Scientist: A tyrosine on one of the target's helices lies against both helices of the starting minibinder. The target is a Fur family transcriptional regulator from Cohaesibacter celericrescens.

The target sequence is MNMVGSNDHEGCKRLALATAEAFCLENKLHLTKTRRRVLELLLEQHKALGAYAILKKLTEEGLGSQPVTAYRALNFLLKHGFAHKVEKLNAFVACIHPQEAHTPAFMICSNCSSVAEVQIPSPQGVLHKANQSTGFRIERTIVEAVGVCPSCVEEEIA

The starting binder is SKELEKLVEKGKNKTFFLFLKVYSKVMDKVEGESDKIRAEVEKEFDKIAIAILKIFSKLMEIAKSQ

What surrounds that tyrosine?

Colleague: All structures and binding effects here are computed, and none is measured. The tyrosine is the target's Y71, and the binder's F19, L20, Y23, D46 and A49 gather around it. The target's P67, V68, R72, N75, L78 and K79 form a helical surface with it, flanked by A51 and Y52 and by strands carrying K85, N90 and F92.

Scientist: Each variant is compared with the incumbent, the best design so far. What does K14S/F17Y do?

Colleague: The predicted effect is negative. Both mutations are in the binder's first helix. S14 hydrogen-bonds to the target's N90, where lysine simply rested, and Y17 hydrogen-bonds to the target's E87. But Y17 loses phenylalanine's contact with the target's A91, and the binder's L20 leaves the target's N75 and L78. The new polar bonds may not repay the lost packing, though neither mutation can be blamed individually.

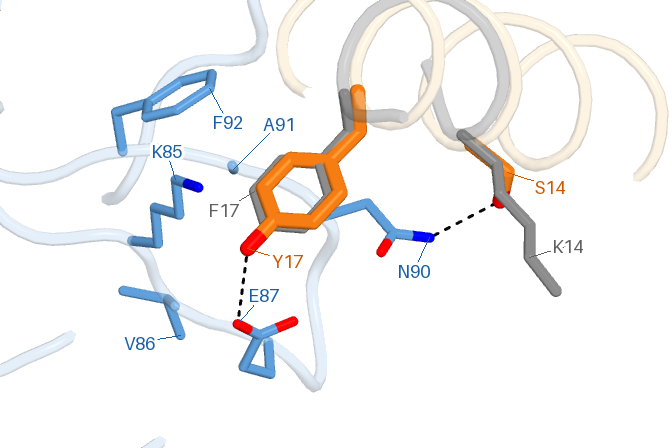
K14S/F17Y near the target's E87, N90 and F92, with old side chains gray, new ones orange and target residues blue. Only one of the repeated predictions is pictured each time, with dashes for its possible hydrogen bonds; the discussion ignores those that don't recur across predictions.

Scientist: What about Y23L, further along that helix?

Colleague: Its predicted effect is negative too. The binder's tyrosine lies against the target's Y71 and N75, whereas the leucine variant cannot be placed reliably. Leucine keeps the hydrophobicity but may lack the reach and flat face this spot favors.

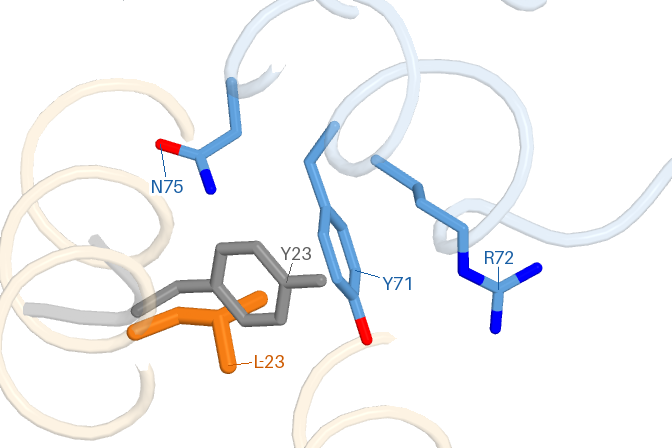
Y23L overlaid on the incumbent's pose, beside the target's Y71, R72 and N75.

Scientist: And L20E/D28N?

Colleague: The predicted effect is strongly negative, and the binding arrangement becomes uncertain. The binder's L20 nestles among the target's Y71, N75, L78 and F92, while D28 only grazes the target's K79. Burying a carboxylate in that largely hydrophobic patch is the likelier problem, although the mutations are not separated.

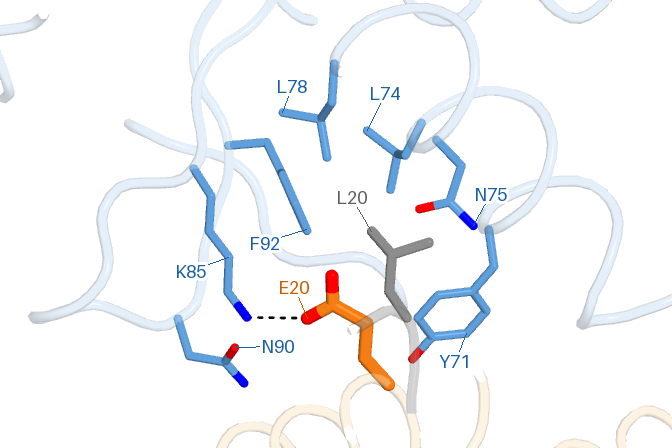
L20E among the target's Y71, N75, L78 and F92.

Scientist: How does D46Q fare, in the second helix?

Colleague: It has a positive predicted effect and becomes the incumbent. Aspartate touches the target's V68 and hydrogen-bonds with Y71. Glutamine instead lies along the target's Q66 and V68 and bonds to the V68 backbone. The binder's F16 gains a bond from its own backbone to the target's Y71, and E42 reaches the target's V68, although L20 loses some packing. A longer, neutral amide plausibly suits this partly nonpolar surface better than a short acid.

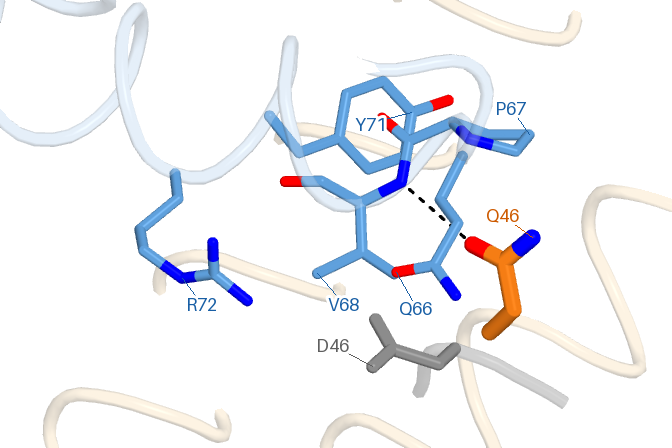
D46Q beside the target's Q66, V68 and Y71.

Scientist: With Q46 in place, what comes of F16Y/E42S?

Colleague: A large negative predicted effect, with no dependable model of the complex. In the incumbent, F16 leans on the target's Y71, while E42 touches the target's V68 and forms a salt bridge with R72. Serine cannot make that bridge, and tyrosine adds a hydroxyl that needs a partner. Either could be responsible.

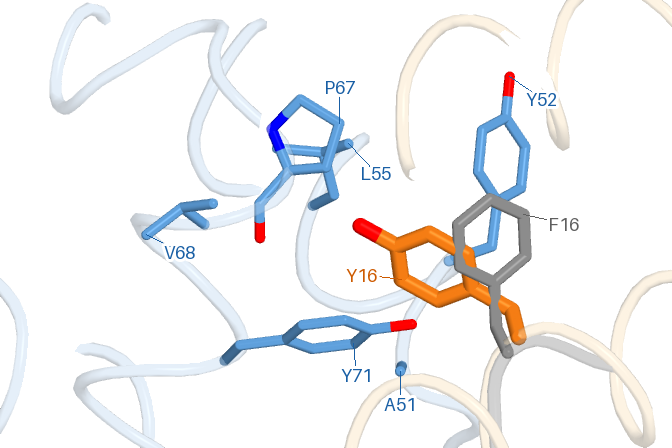
F16Y overlaid on the incumbent's pose, near the target's A51, Y52 and Y71.

Scientist: What happens with F16M/E31P?

Colleague: The predicted effect is again strongly negative, and the binder's placement is unresolved. Methionine replaces the ring beside the target's Y71. Proline removes the acid that pairs with the target's K79 and restricts the loop between the binder's helices. This variant alone cannot tell us which matters.

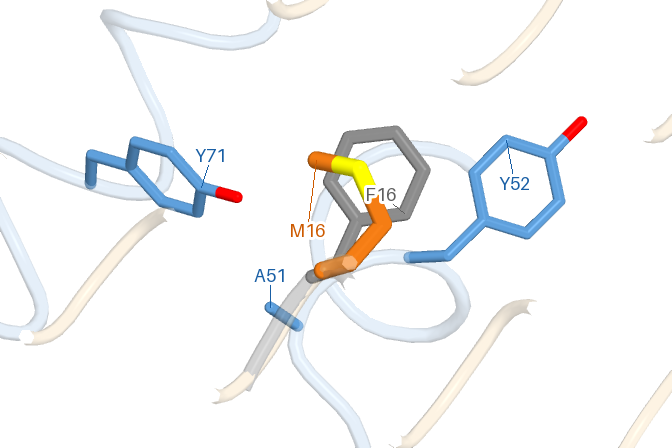
F16M overlaid on the incumbent's pose, with the target's A51, Y52 and Y71.

Scientist: And E31Y by itself?

Colleague: That mutation has a large negative predicted effect. No trustworthy pose emerges, and tyrosine cannot reproduce glutamate's salt bridge to the target's K79. Both replacements at the binder's position 31 remove the charge, so that may be the cause, though both could also disturb the loop.

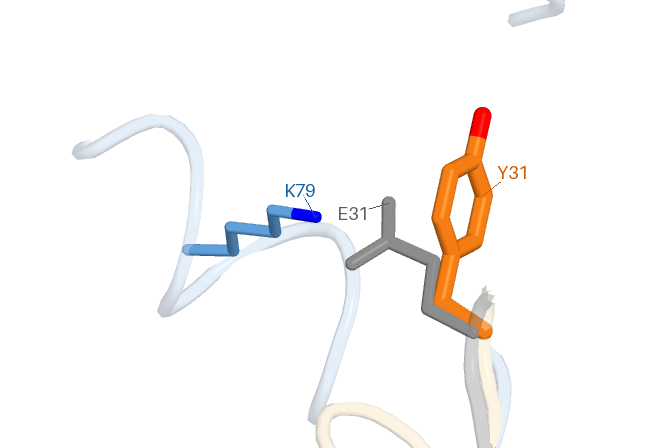
E31Y overlaid on the incumbent's pose, next to the target's K79.

Scientist: How about Y23K?

Colleague: Strongly negative, by prediction, and the docking is uncertain. Lysine gives up the ring that meets the target's Y71 and N75 and brings positive charge near the target's R72. Together with the leucine result, this suggests a preference for an aromatic side chain.

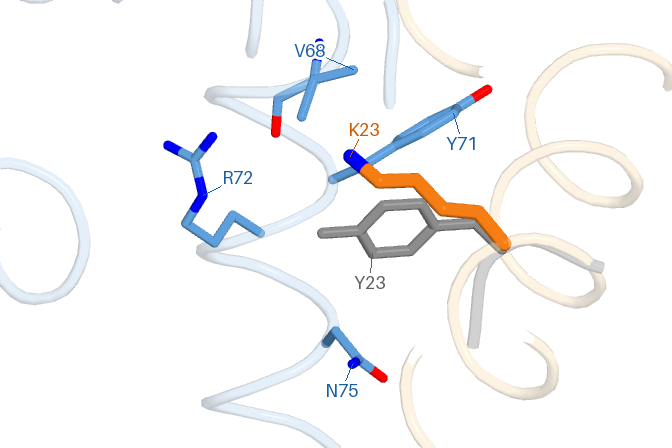
Y23K overlaid on the incumbent's pose, near the target's Y71, R72 and N75.

Scientist: What does F16M do alone?

Colleague: Here the predicted effect is positive, so the incumbent now carries F16M/D46Q. Methionine preserves both the packing and the backbone hydrogen bond with the target's Y71, and the binder's I50 gains contact with the target's P67. A flexible side chain may let the helices settle more comfortably. This also points to proline as the trouble in F16M/E31P.

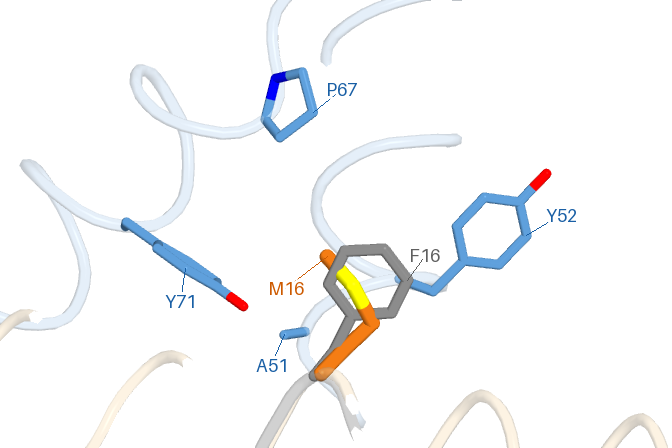
F16M among the target's A51, Y52, P67 and Y71.

Scientist: And M16I at the same position?

Colleague: The predicted effect turns sharply negative, leaving no reliable placement against the target's Y71. Isoleucine is hydrophobic too, but it branches right beside the backbone, unlike methionine or phenylalanine. Shape therefore seems to matter here.

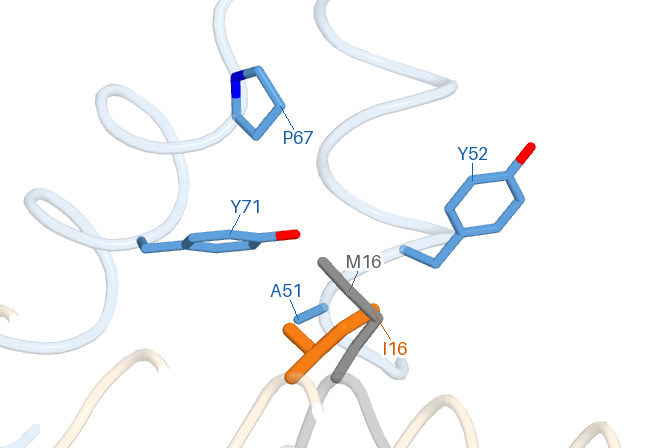
M16I near the target's A51, Y52, P67 and Y71.

Scientist: What is the outcome of Q46D/I50L?

Colleague: A strongly negative predicted effect. Yet aspartate keeps glutamine's contacts with the target's Q66 and V68, including the backbone bond, and leucine touches the target's P67 as isoleucine does. The contacts do not explain the drop.

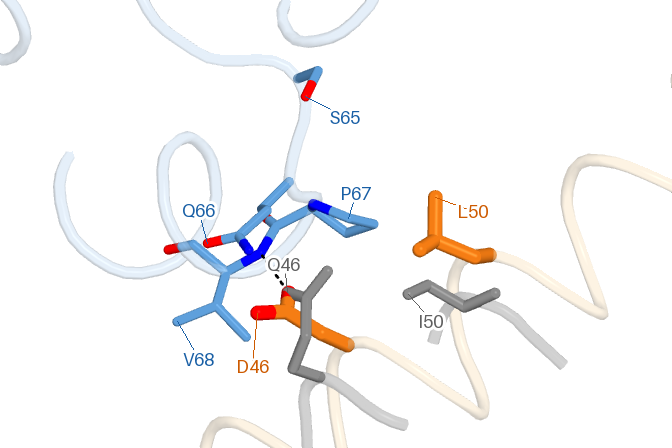
Q46D/I50L beside the target's Q66, P67 and V68.

Scientist: And Q46D without the leucine?

Colleague: The predicted effect is still strongly negative, so aspartate suffices for a loss. It keeps the bond to the target's V68 backbone but leaves Q66. The binder's Y23 trades the target's N75 for V68, and E31 loses its bridge to the target's K79. Since those changes are absent from the paired variant, the cost of shedding water from a carboxylate may be the better explanation.

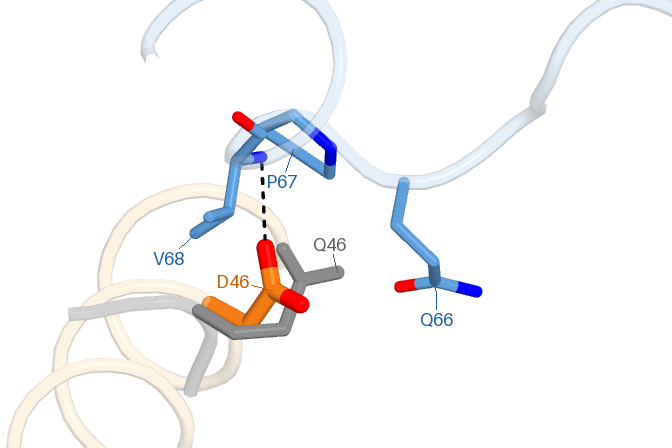
Q46D against the target's Q66, P67 and V68.

Scientist: What about Q46H?

Colleague: Histidine's predicted effect is large and negative, with no well-defined complex. It can form hydrogen bonds, but its rigid ring may be unable to follow glutamine along the target's Q66 to the V68 backbone.

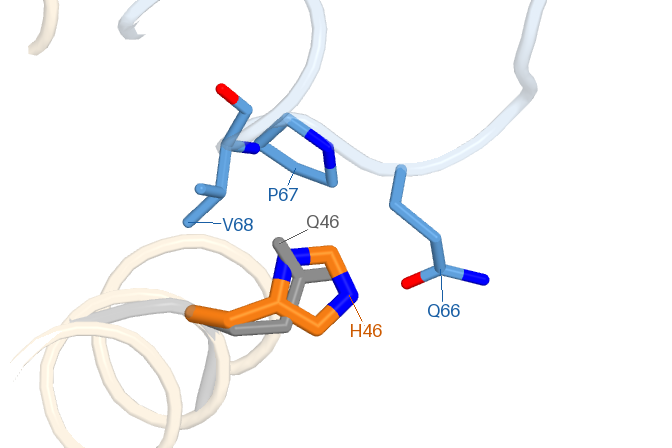
Q46H overlaid on the incumbent's pose, by the target's Q66, P67 and V68.

Scientist: Back in the first helix, how does F17T fare?

Colleague: The predicted effect is heavily negative, and the binder has no convincing position. Phenylalanine spreads over the target's K85, E87, N90, A91 and F92. Threonine is probably too small to cover that surface, and it is also less suited to a helix.

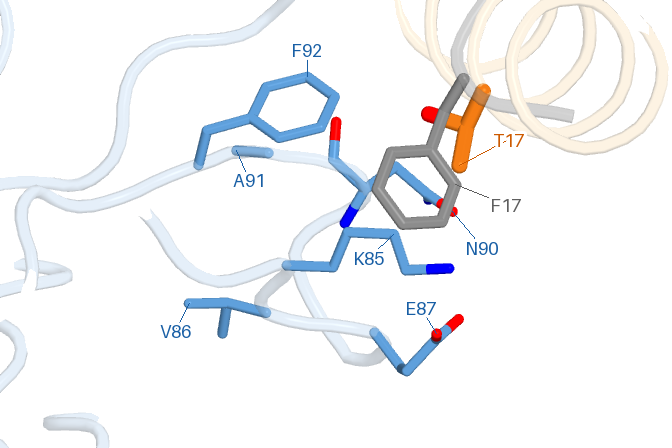
F17T overlaid on the incumbent's pose, facing the target's K85, E87, N90 and F92.

Scientist: And E42Y/Q46M?

Colleague: For that pair the predicted effect is strongly negative, and the pose is in doubt. Tyrosine cannot make the salt bridge to the target's R72, and methionine lacks the amide for bonding to the target's V68 backbone. Both swap polar groups for greasier ones, but their separate costs are unknown.

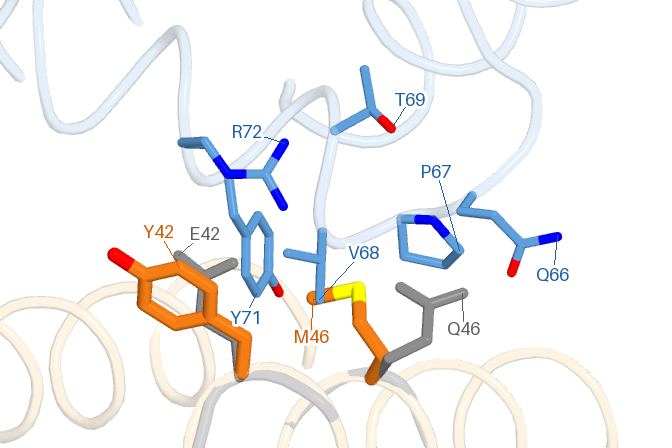
E42Y/Q46M overlaid on the incumbent's pose, near the target's Q66, V68 and R72.

Scientist: What does K12F/I50L do?

Colleague: The predicted effect is positive, making it the new incumbent. Lysine touches the target's Y52, while phenylalanine covers A51 as well. The binder's E9 now meets the target's Y52, and N13 touches the target's G50 and bonds to the A51 backbone. L50 only brushes the target's Q66 and P67. Meanwhile, the binder's M16 leaves the target's Y71, and E31 loses its bridge to the target's K79, so that bridge is evidently dispensable in this design. The new contacts suggest F12 drives the gain, but no variant isolates it.

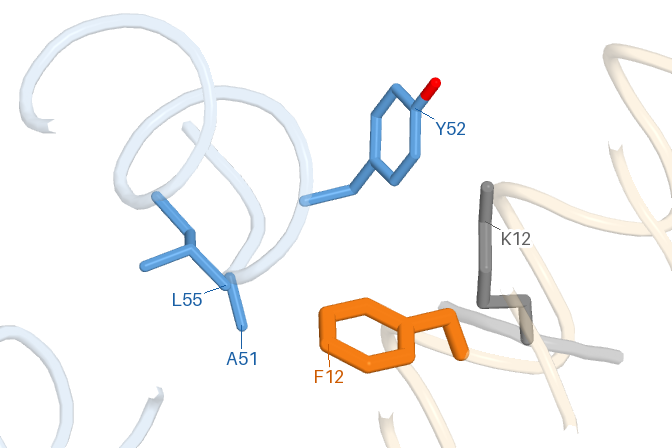
K12F beside the target's A51, Y52 and L55.

Scientist: Which design is best overall?

Colleague: That one, carrying K12F/F16M/D46Q/I50L. Its predicted binding is far better than the start's, and its interface is modelled with confidence.

Its sequence is SKELEKLVEKGFNKTMFLFLKVYSKVMDKVEGESDKIRAEVEKEFQKIALAILKIFSKLMEIAKSQ

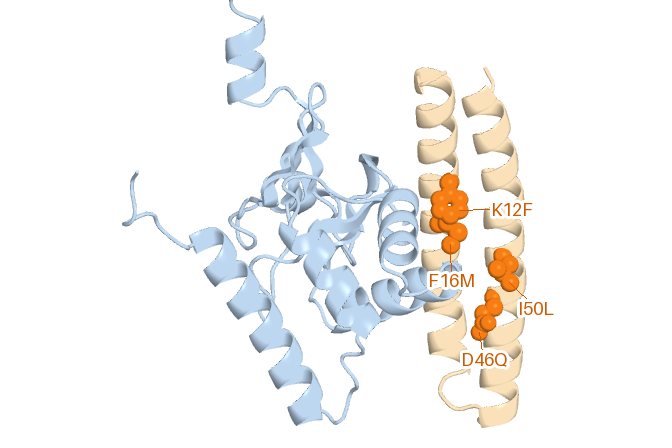
The final complex, with the target pale blue, the binder pale orange and side chains that differ from the start as orange spheres.

Scientist: So what does this target want from a binder?

Colleague: The predictions favor a hydrophobic and aromatic center around the target's Y71, supplied by the binder's F19, L20, Y23 and A49, with F17 covering the target's strands. Near the target's A51 and Y52, they favor flexible methionine at binder position 16 and probably an aromatic ring at 12, with N13 bonding to the target's backbone. Glutamine is preferred at binder position 46, beside the target's V68, although its bonding partner shifts to Y71 in the final model. Around the edge, the best design keeps the binder's E42 paired with the target's R72, K21 with E87, and S24 with N75.

The predictions argue against shrinking the binder's F17, removing the ring at 23, using isoleucine at 16, or putting aspartate or histidine at 46. They also disfavor tyrosine and probably proline at loop position 31. Less certainly, because those mutations come in pairs, they disfavor burying an acid at 20 or giving up the acid at 42.